Target, a DUF2958 domain-containing protein from Campylobacterota: MSKLIPQTLRSNIPDLCETEGSTNPLCHVKLFTPDSNWTWFIIEFSKADAKTCYGYVQGMDSELGYFTLEELESIHGPLGLAIERDISFTPTPLAQIKKDEHESR

Starting design, an 87-residue minibinder: MSEEEKEKLKEFEKLLEKLAKALEKGESEEVLEKLMNEVVEAAKKDPEAKKRFEKQIIPIFEKAAKGGRKKFMDKLLRNGLKAVKSQ

Folding the sequences together gives this model.
Amino acid sequence: MSKLIPQTLRSNIPDLCETEGSTNPLCHVKLFTPDSNWTWFIIEFSKADAKTCYGYVQGMDSELGYFTLEELESIHGPLGLAIERDISFTPTPLAQIKKDEHESR
Amino acid sequence: MSEEEKEKLKEFEKLLEKLAKALEKGESEEVLEKLMNEVVEAAKKDPEAKKRFEKQIIPIFEKAAKGGRKKFMDKLLRNGLKAVKSQ
Repeated sequence: MSKLIPQTLRSNIPDLCETEGSTNPLCHVKLFTPDSNWTWFIIEFSKADAKTCYGYVQGMDSELGYFTLEELESIHGPLGLAIERDISFTPTPLAQIKKDEHESR
Repeated sequence: MSEEEKEKLKEFEKLLEKLAKALEKGESEEVLEKLMNEVVEAAKKDPEAKKRFEKQIIPIFEKAAKGGRKKFMDKLLRNGLKAVKSQ
């Protein structure tokens, strides 16, 4: 079972498509590359397979999309560092994430 | 399970396999959208097919070729999941 999302946090994350009616869903978890500039914000987490996420991905471009914990666990940055969870991140509305991203460019 | 329910599930599984092959083959967006719609409609008709769709569709997309079409593939997957869940 992946350590990127602790069990204690999983119950608070909506299932896939549960935020479909919201224009500004919460991002519950922030994952990042410590040796690169990629960030994954998790909005939804699949209760059916316990590995698939829907979220906001900041990398070469910024976009909403699907990814799995298995895919993230296989990723290592240029210094060989694995993806980490930002333990000081608190649930934050997607619009605020986008606003902060735009202002820091 | 009744014979009618078994037949609906068989139809769903055939359509799902057809979509999976089309994804792996890299078929056009129009073909993939049409096949996804067919799979979704079959899934809506049978509670077991709906469960199988929700469990199987993501691994199918994981196996598919990813050559530069991720935005389309994620949108297709999102729309399919949304359509099945919103019945």

The site on the target combines strand residues, including T52, Y54 and Y66, with a loop bearing L16 and C17. Around them lie the acidic D15, E20, E44, E63 and E71. The binder meets this surface with its third and fourth helices. All structures and binding outcomes here are computed estimates, and none has been measured. Each variant is compared with its parent, the best design so far, and all replacements are in the binder.

True or false: with N37D, D46S and E62V, the binder no longer binds as well as its parent? N37 in helix 2 and D46 in a loop make no lasting target contact. E62 in helix 3 forms a salt bridge with target K51 but lies near target E70.

Prediction: False, it binds far better, and all three replacements are carried forward. V62 only grazes target T68 and E71, while binder E54 now reaches target S46 and A48, close to D15. Removing an acid from beside target E70 may relieve repulsion, though no single replacement can take the credit.

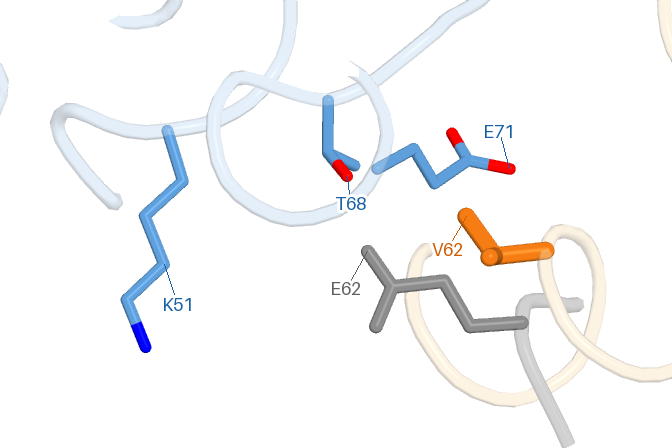
E62V beside target K51, T68 and E71, with the old side chain gray, the new one orange and target residues blue. Dashes in these pictures mark polar contacts in a single prediction; only those that persist from model to model count as bonds in the text.

Would you expect I58T with R78I to help engagement? I58 in helix 3 rests against target T52. R78 in helix 4 contacts target C17 and Y54, packs and hydrogen-bonds with Y66, and pairs with E20 and E44.

Prediction: No, they should hinder it greatly. No reliable bound arrangement emerges. Isoleucine cannot reproduce arginine's reach or polar bonds, a likely cause, although I58T may contribute.

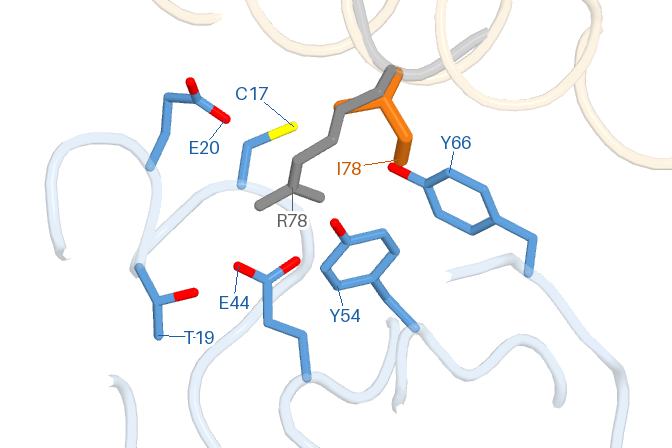
R78I laid onto the parent's pose, with target C17, E20, E44, Y54 and Y66.

L23A with I57V: good idea or bad idea for binding? Neither L23 in helix 1 nor I57 in helix 3 steadily touches the target.

Prediction: Good idea, computed affinity rises, and this variant becomes the parent. Both smaller side chains stay off the interface, while binder L81 gains contact with target C17. The helices may settle differently, but the contacts explain little.

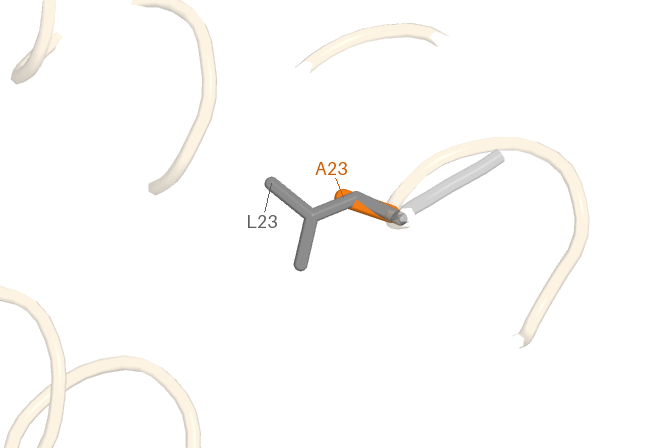
L23A, with no target residue near enough to draw.

Would dropping I58Y from the panel mean missing a better binder? The parent's I58 leans on target T52.

Prediction: No, drop it, as binding declines sharply. Y58 touches target T52, Y66 and T68 and hydrogen-bonds to E71, but binder E54 loses target S46 and A48. The bulky ring may displace helix 3, so added contacts need not mean a better fit.

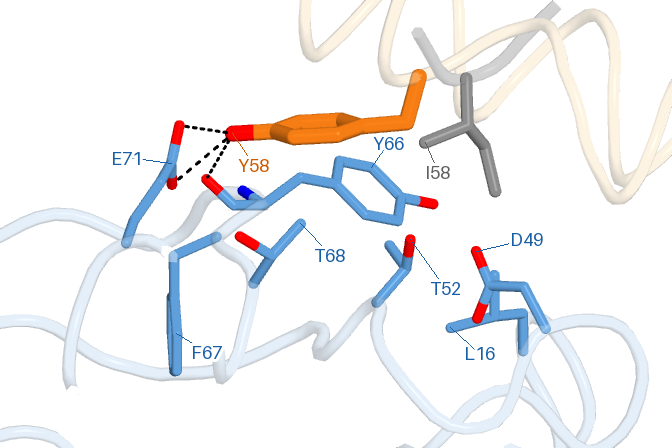
I58Y among target T52, Y66, T68 and E71.

True or false: E54K weakens binding? E54 in helix 3 hydrogen-bonds to target S46, touches A48 and sits near the like-charged D15.

Prediction: True, it binds far less well. K54 forms a salt bridge with target D15 but gives up its other contacts. Binder K55 also loses target A48 and D49, and binder R78 loses target E20. The new charge pair seems to cost too much elsewhere.

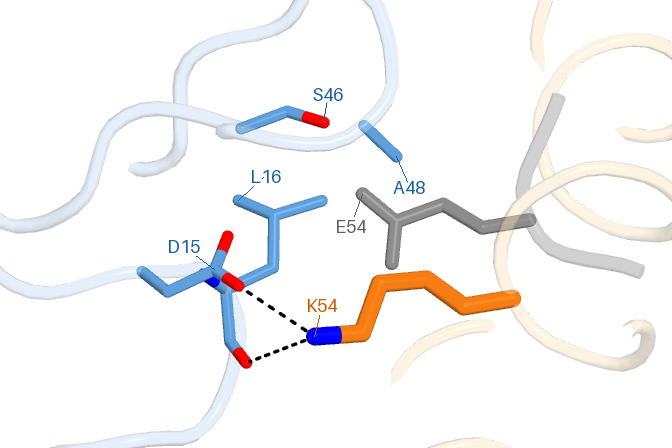
E54K with target D15, L16, S46 and A48.

Should K70Y, D74V and L77Y, all in helix 4, help the binder engage? K70 and D74 hydrogen-bond to the backbone of target Y66. D74 also lies against target G65 and Y66, and L77 against that same tyrosine.

Prediction: No, engagement should suffer badly, and the binder cannot be placed with confidence. Lost bonds to the target's strand and crowding by the new rings are both plausible causes.

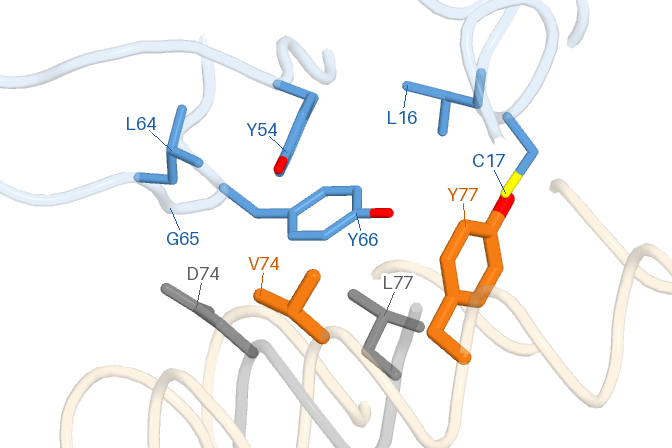
D74V and L77Y near target Y54, G65 and Y66.

Is V62Y with L81K a good or bad idea? V62 touches target T68, and L81 in helix 4 nestles against target L16, C17 and Y66.

Prediction: Bad idea, binding drops steeply, with no convincing complex. Lysine would bring a charge into a hydrophobic patch, and tyrosine may be too large at 62. Either could be responsible.

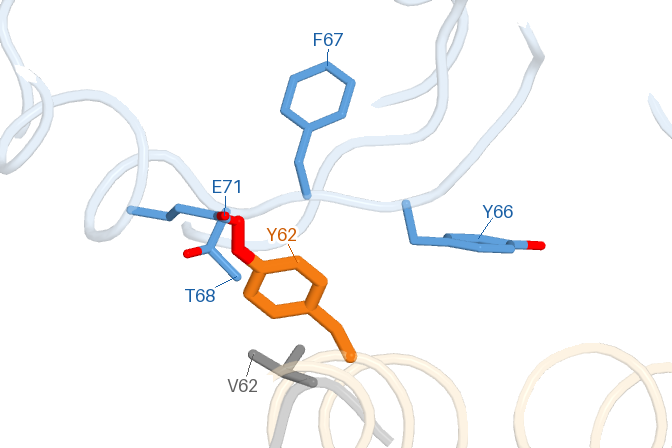
V62Y beside target Y66, F67, T68 and E71.

If we leave out I58P, do we miss a better binder? Here again, I58 starts against target T52.

Prediction: Yes, keep it, for it binds better and becomes the parent. P58 touches target L16 as well as T52, and binder V62 gains target Y66 and F67. Binder E54 lets go of target S46 and A48, so those contacts appear dispensable. Proline often disrupts helices, but here its compact ring may seat helix 3 more snugly, where tyrosine seemed too big.

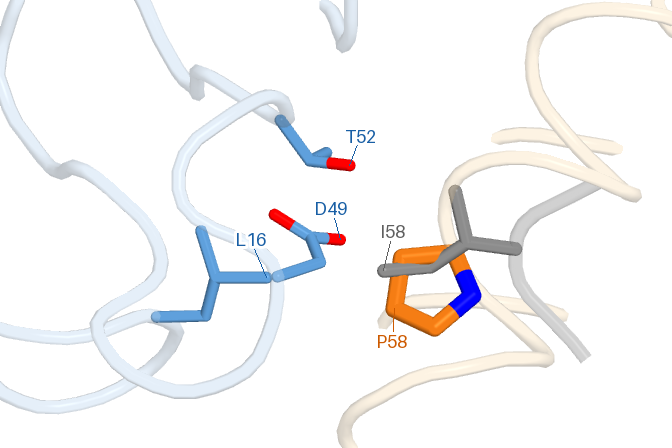
I58P with target L16, D49 and T52.

True or false: V62L, D74Y and K85R together bind less well than the parent? V62 contacts target Y66, F67 and T68. Binder D74 bonds to the target's Y66 backbone, and K85 in helix 4 pairs with target D15.

Prediction: True, by a wide margin. R85 keeps the salt bridge, but L62 loses target T68, and neither binder Y74 nor K70 bonds to the Y66 backbone. That lost grip on the target's strand is a likely, though not isolated, cause.

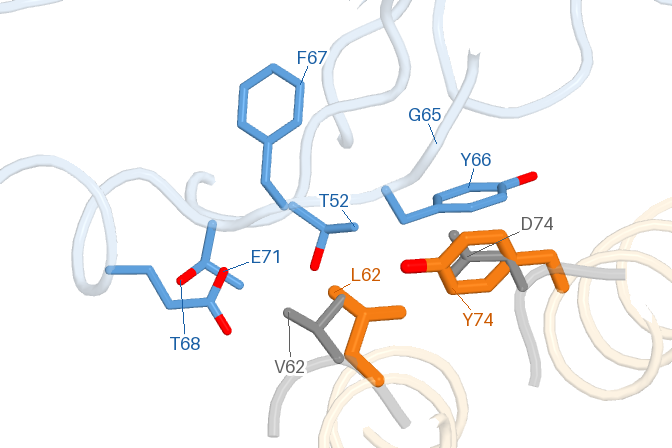
V62L and D74Y along target G65, Y66, F67 and T68.

Would you expect K55R, D74A and R78F to aid engagement? K55 in helix 3 touches target A48 and D49. Binder D74 and R78 both bond to target Y66, with the arginine also bridging to E20 and E44.

Prediction: No, they should hinder it severely. The binder shifts position, and none of the new side chains holds a steady contact. Stripping the polar groups from 74 and 78 probably unmoors helix 4.

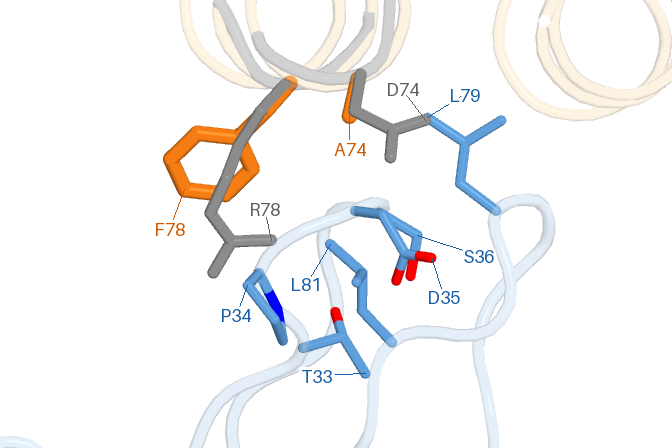
R78F and D74A, with the parent laid onto the new pose near target T33, P34, D35 and S36.

How about V62L, M73F and V84I: good or bad for binding? V62 sits against target Y66, F67 and T68, whereas M73 and V84 in helix 4 have no steady target partner.

Prediction: Bad, binding drops. F73 and I84 remain off the interface, L62 loses target T68, and binder K55 and P58 lose target A48 and L16, respectively. Leucine may nudge helix 3 away, or the other replacements may alter the binder's own packing.

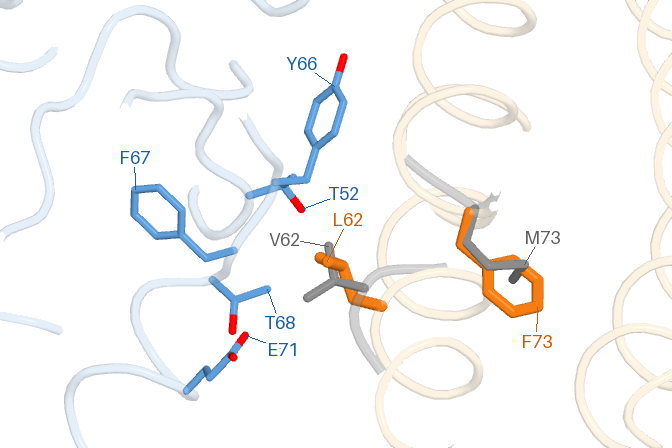
V62L and M73F, with target T52, Y66, F67 and T68.

Would skipping the variant with P58L, K71I and D74Q cost us a better binder? P58 touches target L16 and T52, K71 in helix 4 pairs with target E63, and D74 bonds to the target's Y66 backbone.

Prediction: No, binding declines greatly. L58 and Q74 preserve their predecessors' contacts, but the salt bridge to target E63 disappears, as does binder K70's bond to the target backbone. Lost charge pairing and the loss of proline could both matter.

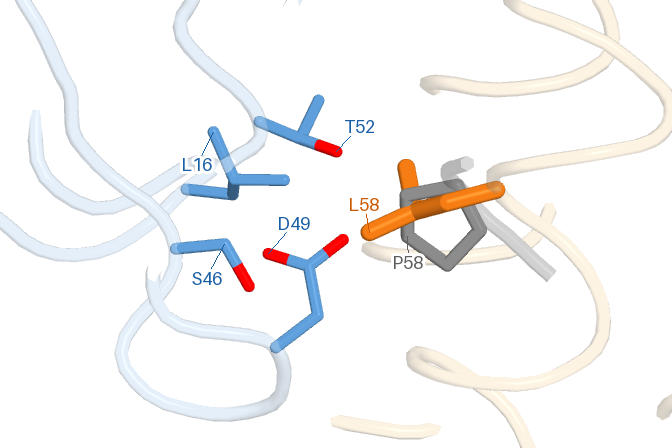
P58L near target L16, S46, D49 and T52.

True or false: D74E alone weakens binding? D74 lies against target G65 and Y66, hydrogen-bonding to the latter's backbone.

Prediction: False, it binds about as well, and the parent stays. E74 keeps those contacts, suggesting that a longer acid can do the same job. Binder K70 trades its backbone bond for a salt bridge with target E63, and binder K66 pairs with target E71.

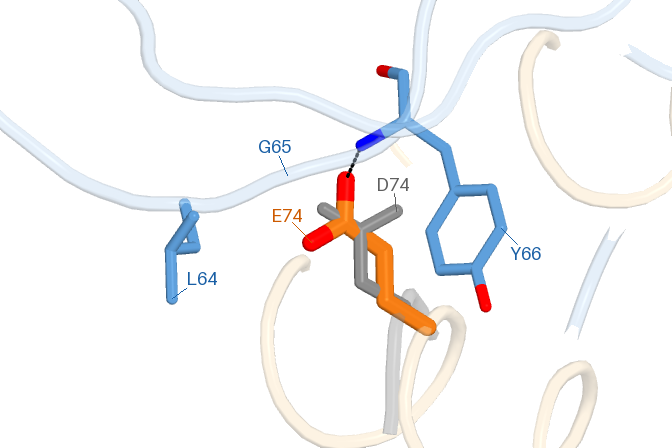
D74E beside target L64, G65 and Y66.

Might K82R help the binder engage? K82 in helix 4 rests on target E20 and forms a salt bridge with it.

Prediction: No, engagement seems unaffected, and the parent is retained. R82 makes the same contacts, presumably because either positive side chain suits this acid.

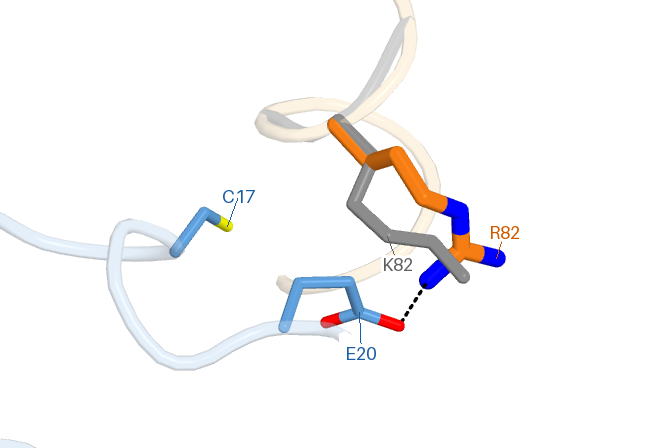
K82R with target C17 and E20.

K85V: good idea or bad? K85 forms a salt bridge with target D15.

Prediction: Neither, really. Binding holds steady, and the replacement is not kept. V85 merely brushes target L16, so the lost salt bridge, near the binder's end, probably contributes little.

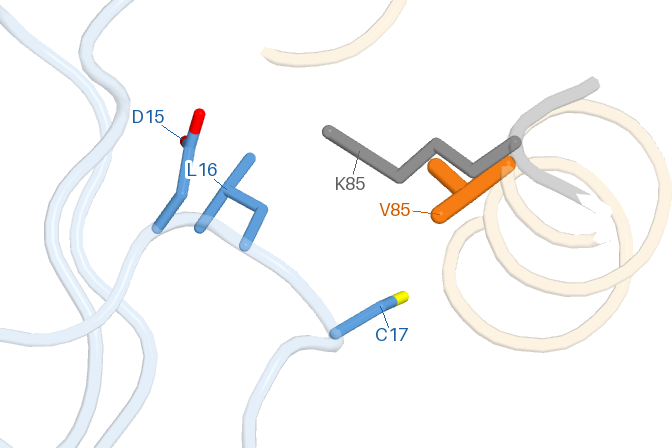
K85V near target D15, L16 and C17.

Suppose we drop the variant with K55N, L81D and K85I: are we missing a better binder? K55 touches target A48 and D49, L81 covers target L16 and C17, and K85 pairs with target D15.

Prediction: No, binding falls a long way, and no trustworthy pose is found. Since position 85 tolerates valine, suspicion falls on the acid facing a hydrophobic patch at 81, though K55N may share the blame.

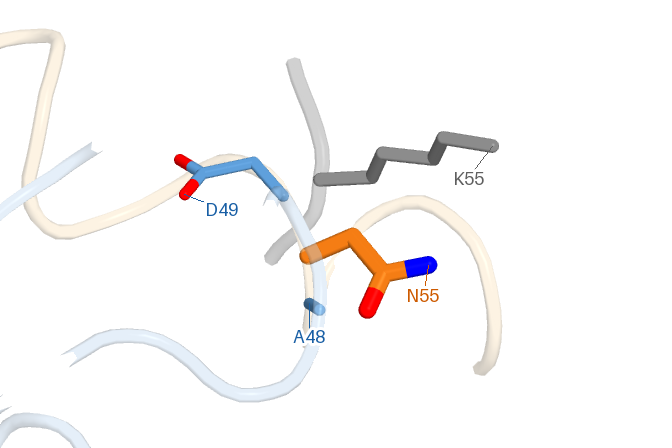
K55N laid onto the parent's pose, with target A48 and D49.

The best design overall carries L23A, N37D, D46S, I57V, I58P and E62V. Its interface is confidently modelled, and it is predicted to bind far better than the start.

Final sequence: MSEEEKEKLKEFEKLLEKLAKAAEKGESEEVLEKLMDEVVEAAKKSPEAKKRFEKQVPPIFVKAAKGGRKKFMDKLLRNGLKAVKSQ

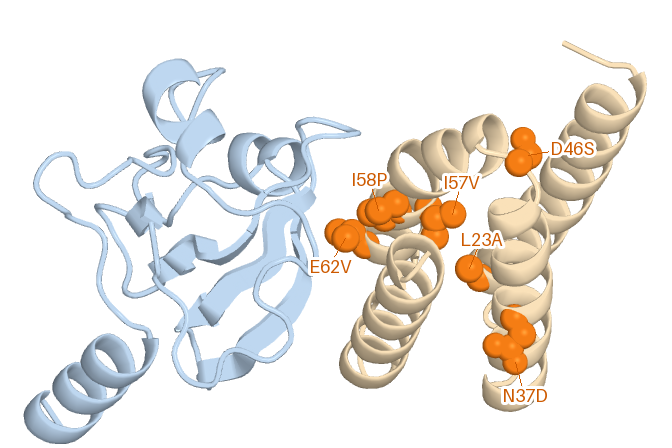
The final complex, with the target pale blue, the binder pale orange and side chains that differ from the start as orange spheres.

What, then, does this target want? The predictions favor a helix 4 anchored around target Y66. The binder's R78 reaches that tyrosine and target E20 and E44, aspartate or glutamate at 74 bonds to the strand's backbone, and leucines at 77 and 81 cover target Y66, L16 and C17. Binder K70 adds a backbone bond, while positive side chains at 71 and 82 meet target E63 and E20. Position 85 can spare its charge.

On helix 3, the predictions favor compact, nonpolar P58 and V62, with E54 and K55 retained. They disfavor tyrosine at 58 and lysine at 54. On the less direct evidence of combined replacements, they also disfavor larger side chains at 62, either charge at 81, and losing the acid at 74 or the arginine at 78.